# Nanobody substitutions against a DUF2442 domain-containing protein

An arginine on a target loop stands out at this site, a charged side chain beside a patch of aliphatic residues. The target is a DUF2442 domain-containing protein, possibly just one domain of it. All structures here are computed, and each outcome is judged from the modelled interface rather than measured.

Target sequence: MDHAPILVHRIAPTGGRRVVIRIRGVDTVLGVAFSDQDLIEFLRRLDVPGPEDLVLGDSEVIAWQGGKPHVYEERDDV

Starting nanobody: QVKLQQSGGGLVQPGGSLRLSCAASESNIWILMAGWYRQAPGNQRELVATIDVAGIINYADSVKGRFTISRDNAKNTVYLQMNNLEPGDTAVYYCNLEAVVPPSRLGEYWGQGTQVTVSS

Structure prediction before any mutation:
């Protein structure tokens, strides 16, 4: 895992993705995001500068684990 | 490039107070963790206090109740208020930030050090 402080876990079986902040190896759950807007709001509450740009761009600050960025429901493979 | 400028140290008598400051040069910085460390001659650097982005604060037992860490996000500055100082608090104090300056990834930054001397 790289040094991204914001971790967006894999899509949960119940839908959504757990969002975690990791500081010096200690994880704190911010909540479960069901959209980019939910994730943006979690970051805004933490006073992250430009949270829209971080979430909607390819920022190294956010690590998308176990699924594609910006996808919050189970993947339909072709 | 992020530079940390420390200030506020000095010589003080036992029982006195000092306030240390640590200001980041970059205005577009997101501080995830801020901390104060100290090192007396011949000793290892030791943790004094930390405050994270969620507002969780930790203190070393030796300073608990006497020192207060705080931060001013508008000024990108971290403070250590030191009350009831003792000779054992004599050390060089260093601020440490874990922070993001977009678009860069998480980085660690250290201040230059501030001498605190508690002596009769």
């Amino acid at each position: 895992m790289d040094h991204a402080p914001i971790l967006v876990h894999r899509i949960a079986p119940t839908g959504g993705r757990r969002v975690v902040i990791r500081i010096r190896g200690v994880d704190t759950v911010l909540g479960v995001a069901f959209s980019d807007q939910d994730l943006i709001e979690f970051l805004r509450r933490l006073d992250v500068p430009g949270p829209e740009d971080l979430v909607l761009g390819d920022s190294e600050v956010i690590a998308w684990q176990g699924g594609k960025p910006h996808v919050y429901e189970e993947r339909d493979d072709v | 490039q992020v530079k940390l400028q420390q200030s506020g140290g000095g010589l003080v008598q036992p029982g006195g107070s000092l306030r240390l400051s640590c200001a980041a040069s970059e205005s577009n910085i997101w501080i995830l963790m801020a901390g104060w460390y100290r090192q007396a001659p011949g000793n290892q650097r030791e943790l004094v206090a930390t405050i994270d982005v969620a507002g969780i604060i930790n203190y070393a037992d030796s300073v608990k109740g006497r020192f207060t860490i705080s931060r001013d996000n508008a000024k990108n500055t971290v403070y250590l208020q030191m009350n009831n100082l003792e000779p054992g608090d004599t050390a060089v104090y260093y601020c440490n930030l874990e922070a993001v300056v977009p678009p860069s990834r998480l980085g660690e930054y250290w201040g230059q050090g501030t001498q605190v001397t508690v002596s009769s």

In the starting model, target Arg24 forms hydrogen bonds with binder Tyr37 and Asn96 and salt bridges with binder Glu98 and Glu108. Binder Trp30 lies against target Ile6, Ile21, Leu46, Val48 and Pro49. Every substitution is in the binder, and each mutant is built on and compared with the running best.

## 1. p.Glu108Asp

In CDR3, p.Glu108Asp is predicted to be tolerated. The shorter acid loses the salt bridge to target Arg24, suggesting that this bridge adds little while the arginine has other partners. The starting design remains the running best.

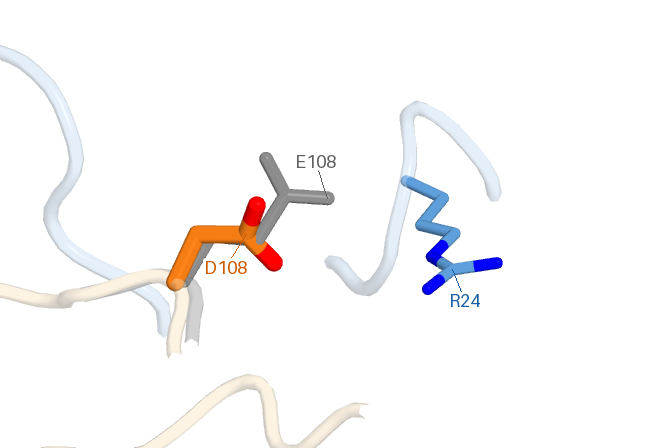
p.Glu108Asp beside target Arg24, with the old side chain gray, the new one orange and target residues blue. Only one of the repeated predictions is pictured each time, with dashes for its possible hydrogen bonds; the discussion ignores those that don't recur across predictions.

## 2. p.Leu32Val + p.Pro102Gly

Predicted affinity holds steady with p.Leu32Val + p.Pro102Gly. In CDR1, valine touches target Ile23 where leucine touched target Pro5, while in CDR3 glycine gives up proline's contact with target Leu54. The effects may be small or may cancel, and neither substitution is kept.

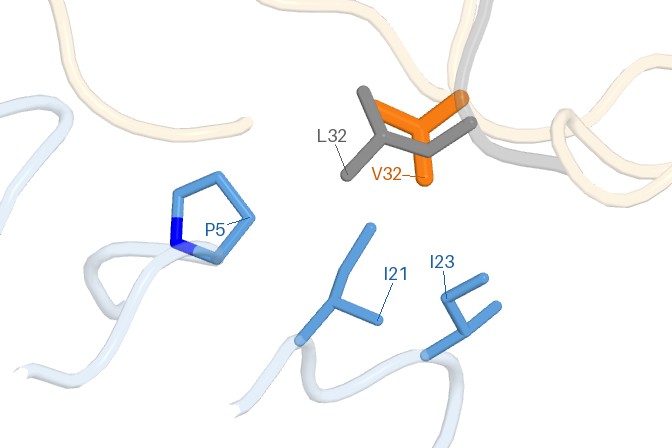
p.Leu32Val with target Pro5, Ile21 and Ile23.

## 3. p.Leu106Ala

The CDR3 substitution p.Leu106Ala gives a predicted gain. Leucine only grazes target His3 and Pro5, whereas alanine rests against both and forms a backbone-to-backbone hydrogen bond with that histidine. Binder Glu98 adds hydrogen bonds to target His3 and the backbone of target Arg24. A smaller side chain probably lets the loop approach the target's N-terminus. This mutant becomes the running best.

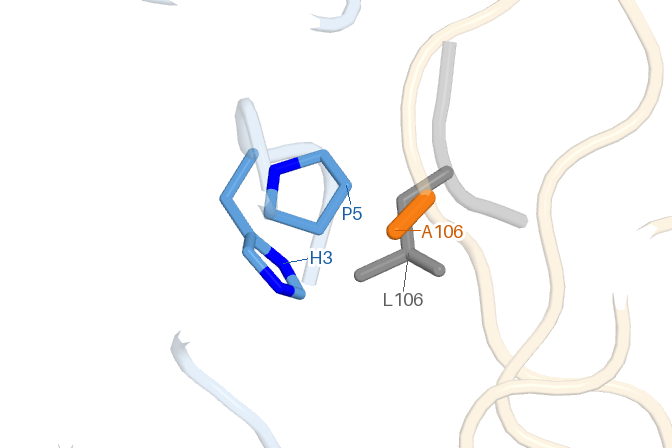
p.Leu106Ala with target His3 and Pro5.

## 4. p.Ala106Glu

Predicted affinity decreases with p.Ala106Glu. Glutamate only brushes target His3 and Pro5, the backbone hydrogen bond disappears, and binder Glu98 loses both new hydrogen bonds. Like leucine, it seems too large for a close approach. Ala106 stays.

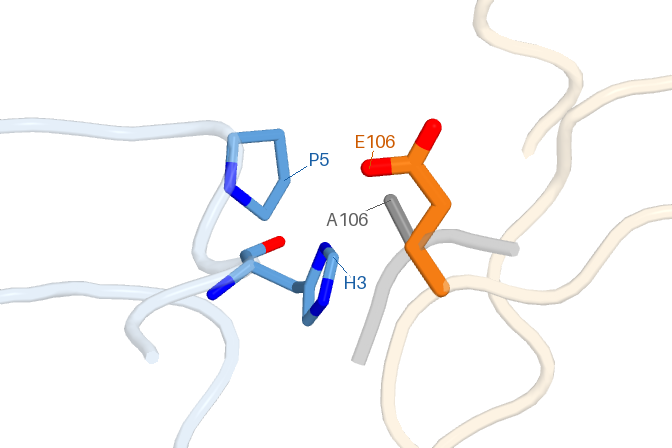
p.Ala106Glu beside target His3 and Pro5.

## 5. p.Arg105His

In CDR3, p.Arg105His is predicted to impair binding. Arginine lies along target Asp2, His3 and Glu60 and forms a salt bridge with the aspartate. Histidine retains only target Glu60, adding a hydrogen bond to it, and binder Ala106 loses its backbone bond. A looser hold on the target's N-terminus may be the cause. Arg105 is retained.

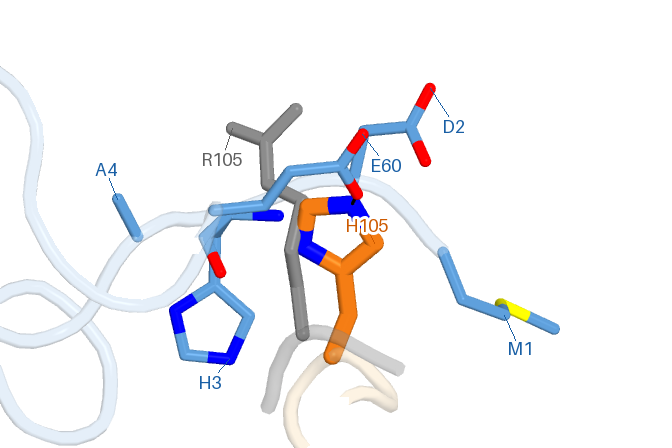
p.Arg105His with target Asp2, His3 and Glu60.

## 6. p.Asp52Asn

The CDR2 substitution p.Asp52Asn is predicted to be neutral. Both side chains make only marginal contact with target Ile23, so the charge here appears unimportant. The running best is unchanged.

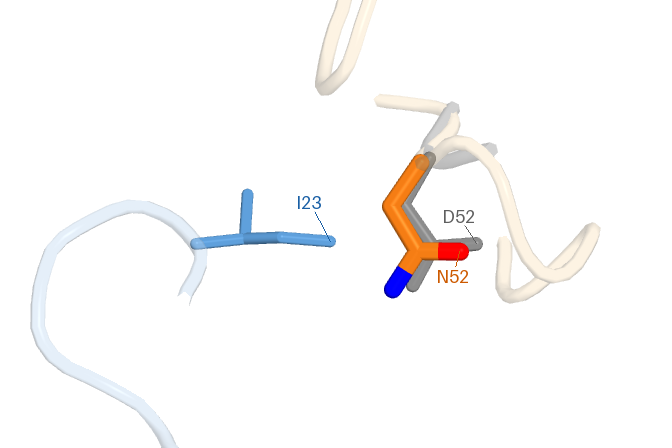
p.Asp52Asn near target Ile23.

## 7. p.Arg105Pro

p.Arg105Pro is predicted to be tolerated. Proline forfeits the salt bridge but still contacts target Asp2, His3 and Glu60, and binder Pro103 gains a backbone hydrogen bond with that glutamate. Set beside histidine, this suggests that packing and loop shape matter more than charge here. The substitution is not carried forward.

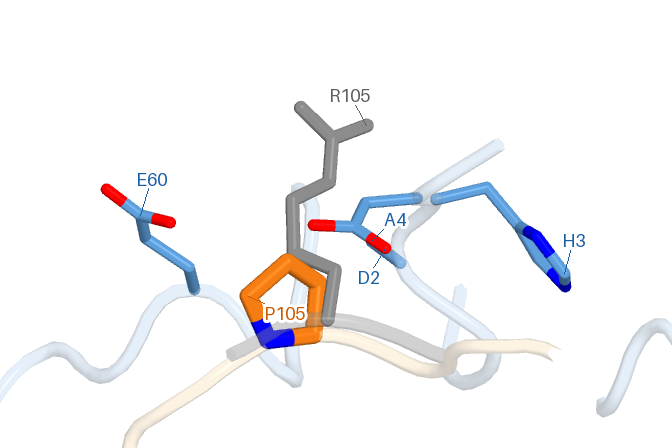
p.Arg105Pro among target Asp2, His3, Ala4 and Glu60.

## 8. p.Leu97Gln

Predicted binding is essentially unchanged by p.Leu97Gln. This CDR3 position hardly reaches target Arg24 with either side chain, which may explain its indifference to polarity. Binder Tyr37 gains a hydrogen bond to that arginine without evident benefit. Leu97 stays.

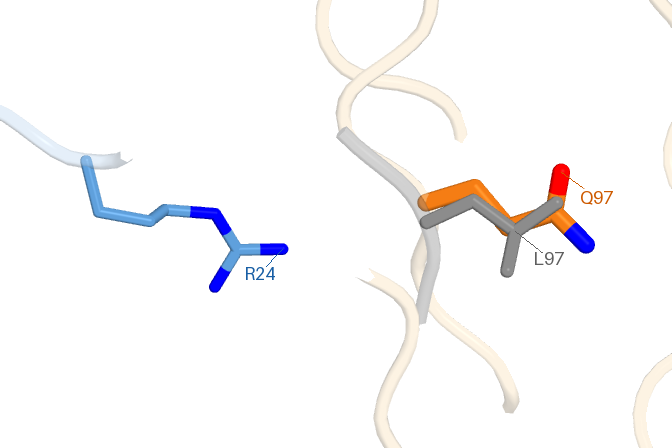
p.Leu97Gln near target Arg24.

## 9. p.Glu98Thr

In CDR3, p.Glu98Thr brings a predicted loss. Glutamate contacts target His3, Ile23 and Arg24, with hydrogen bonds to the histidine and the arginine's backbone, plus a salt bridge to the arginine. Short, neutral threonine is unlikely to do the same, but the mutant cannot be placed reliably, so its contacts are unknown. Glu98 is retained.

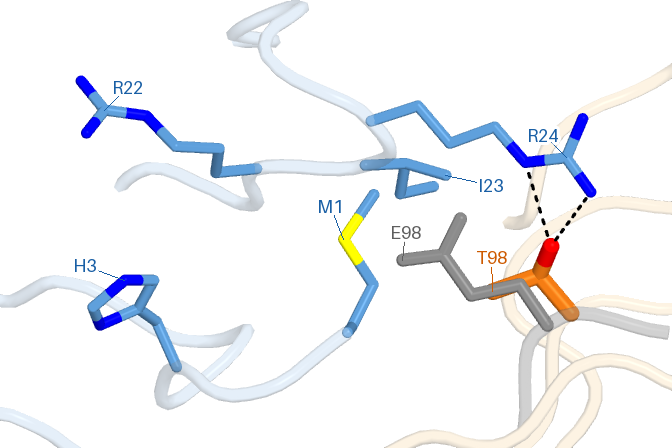
p.Glu98Thr with target His3, Ile23 and Arg24.

## 10. p.Ile29Leu

The CDR1 substitution p.Ile29Leu leaves predicted affinity about level. Isoleucine skims target Pro49, and leucine has no persistent contact. Binder Arg105 loses its salt bridge to target Asp2 at no apparent cost. The running best stands.

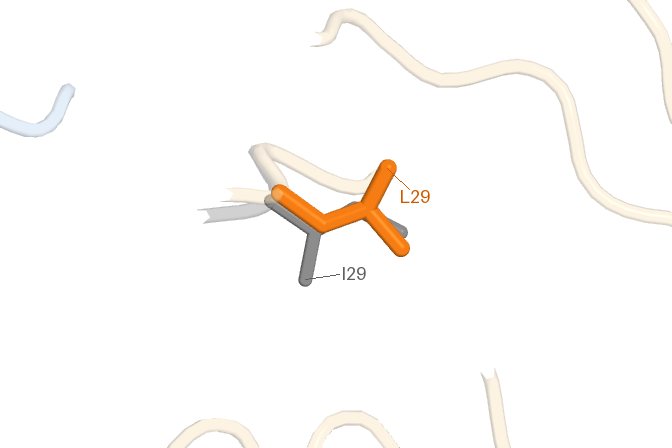
p.Ile29Leu, with no target residue close enough to draw.

## 11. p.Ile29Leu + p.Val53Ala

Together, p.Ile29Leu + p.Val53Ala are predicted to be advantageous. Binder residue 29 still only skims target Pro49. In CDR2, valine's packing against target Leu46 gives way to alanine's light contact with target Ile21, Ile23 and Leu46. Binder Ala54 now reaches target Thr28 and binder Trp30 reaches target Pro5, although binder Glu98 loses some contact with target Arg24.

Since p.Ile29Leu alone is neutral, the gain probably depends on p.Val53Ala, perhaps because less bulk lets CDR2 resettle. Both substitutions enter the running best.

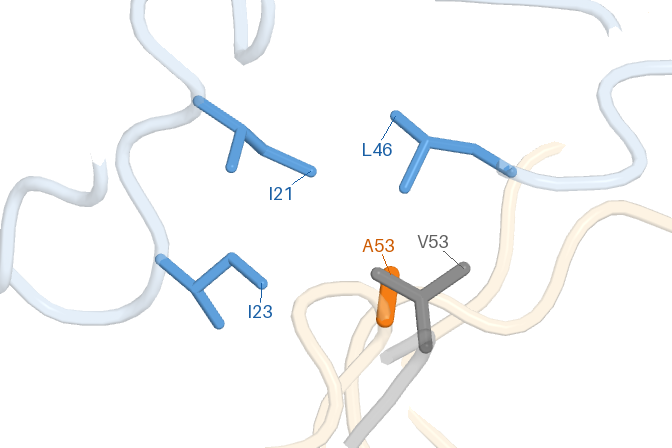
p.Val53Ala with target Ile21, Ile23 and Leu46.

## 12. p.Ala54Phe

Predicted affinity increases with p.Ala54Phe in CDR2. Alanine touches only target Thr28, whereas phenylalanine also covers target Ile21, Ile23, Leu30 and Leu46. The ring plausibly buries a hydrophobic patch between strands and helix that a methyl group cannot span. Binder Glu98 also recovers its lost contacts with target Arg24. Phe54 is carried forward.

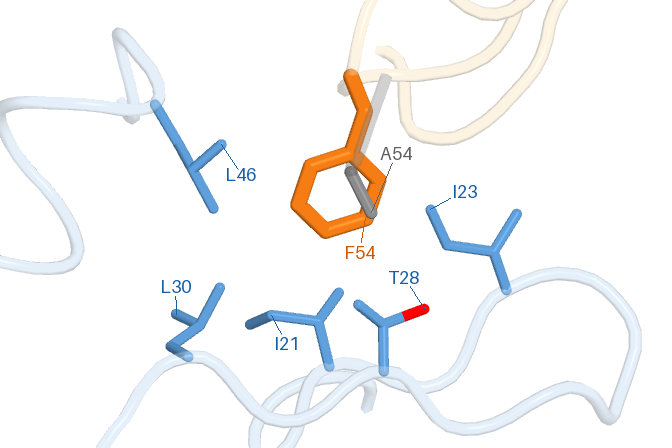
p.Ala54Phe among target Ile21, Ile23, Thr28, Leu30 and Leu46.

## 13. p.Gly107Arg

In CDR3, p.Gly107Arg is predicted to improve binding. Glycine has no lasting contact, while arginine reaches target Asp2, and binder Tyr37 gains a hydrogen bond to target Arg24. A positive charge near the aspartate may help, though this model shows no salt bridge between them. Arg107 joins the running best.

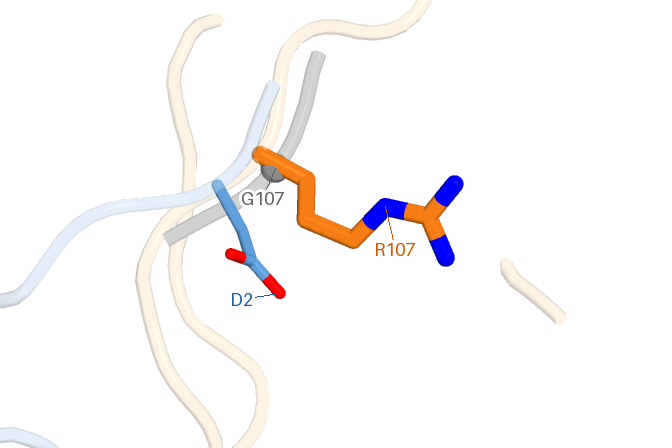
p.Gly107Arg beside target Asp2.

## 14. p.Ala106Asn

p.Ala106Asn is predicted to be severely damaging. Asparagine still touches target Pro5 but loses both the packing and the backbone bond with target His3. Binder Glu98 also loses that histidine, and binder Tyr37 its bond to target Arg24. Again, a side chain larger than alanine appears to disturb the surrounding network. Ala106 stays.

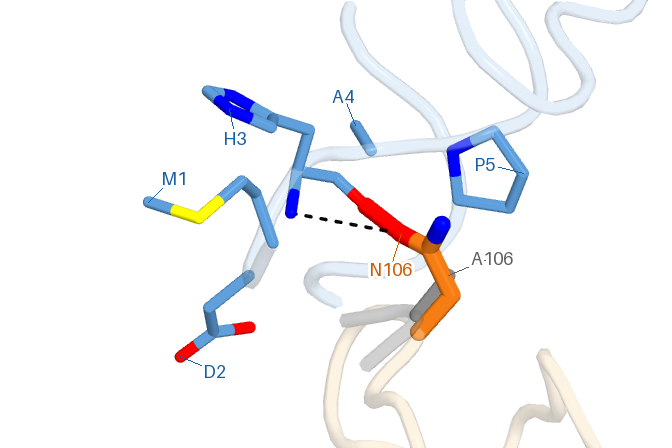
p.Ala106Asn with target Met1 through Pro5.

## 15. p.Met33Trp

A predicted gain follows p.Met33Trp in CDR1. Both side chains lie against target Ile23 and Arg24, though the broad indole may cover them better. Salt bridges form from binder Arg107 to target Asp2 and from binder Glu108 to target Arg24. Meanwhile, binder Glu98 loses its salt bridge, its hydrogen bond to target His3 and its contact with target Ile23, so the contacts give no single explanation. Trp33 is kept.

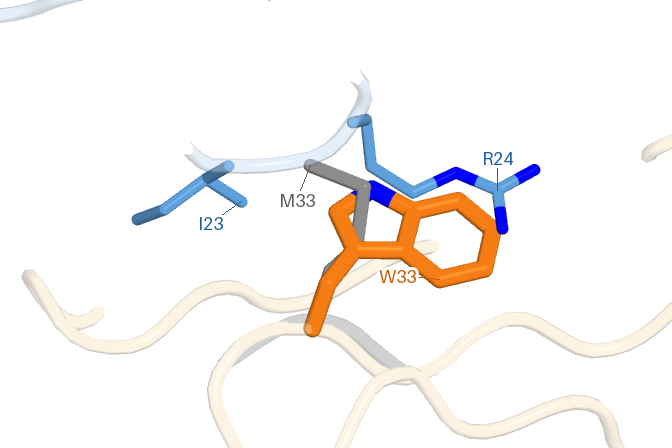
p.Met33Trp with target Ile23 and Arg24.

## 16. p.Trp33Leu + p.Ser104Arg

Predicted affinity decreases with p.Trp33Leu + p.Ser104Arg. Leucine keeps tryptophan's partners, target Ile23 and Arg24, and arginine in CDR3 only grazes target Glu60 and Val61, as serine does. Losing the indole's surface may matter, but neither substitution is tested alone and the contacts do not settle the cause. Both are dropped.

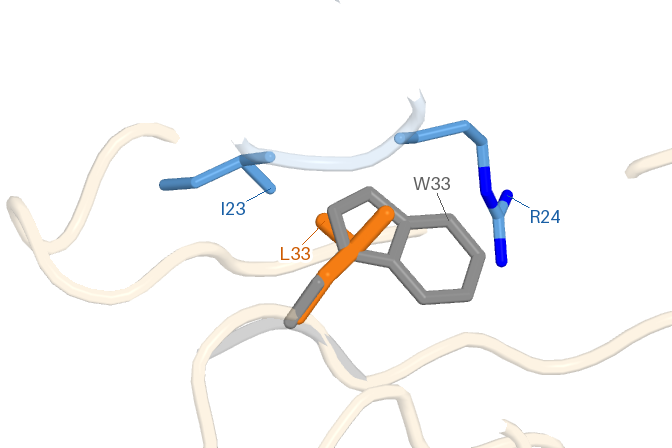
p.Trp33Leu beside target Ile23 and Arg24.

## The overall best

Mutant 15 is the overall best, carrying p.Ile29Leu + p.Met33Trp + p.Val53Ala + p.Ala54Phe + p.Leu106Ala + p.Gly107Arg. It shows a large predicted gain over the start, with a confidently modelled interface.

Final nanobody: QVKLQQSGGGLVQPGGSLRLSCAASESNLWILWAGWYRQAPGNQRELVATIDAFGIINYADSVKGRFTISRDNAKNTVYLQMNNLEPGDTAVYYCNLEAVVPPSRAREYWGQGTQVTVSS

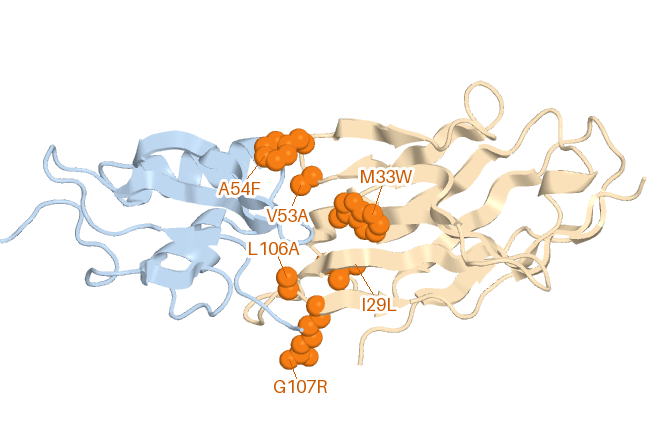
The final complex, with the target pale blue, the binder pale orange and side chains that differ from the start as orange spheres.

## What this target wants

On the hydrophobic surface, the predictions favor large aromatic side chains. Binder Trp30 covers target Pro5, Ile6, Ile21, Val48 and Pro49, and binder Trp33 covers target Ile23 and Arg24. Binder Phe54 spans the patch around target Leu30 and Leu46, next to a small alanine at binder position 53.

Around target Arg24, the models favor polar partners, supplied by binder Tyr37, Asn96, Glu98 and Glu108. Along the target's N-terminus, they favor a close CDR3 approach: binder Ala106 for backbone pairing with target His3, arginine or proline at binder position 105 for packing, and binder Arg107 facing target Asp2.

In the binder, the predictions argue against threonine at 98, histidine at 105, and leucine at 33 combined with arginine at 104. Most clearly, they favor keeping position 106 small, since leucine, glutamate and asparagine all fare worse than alanine.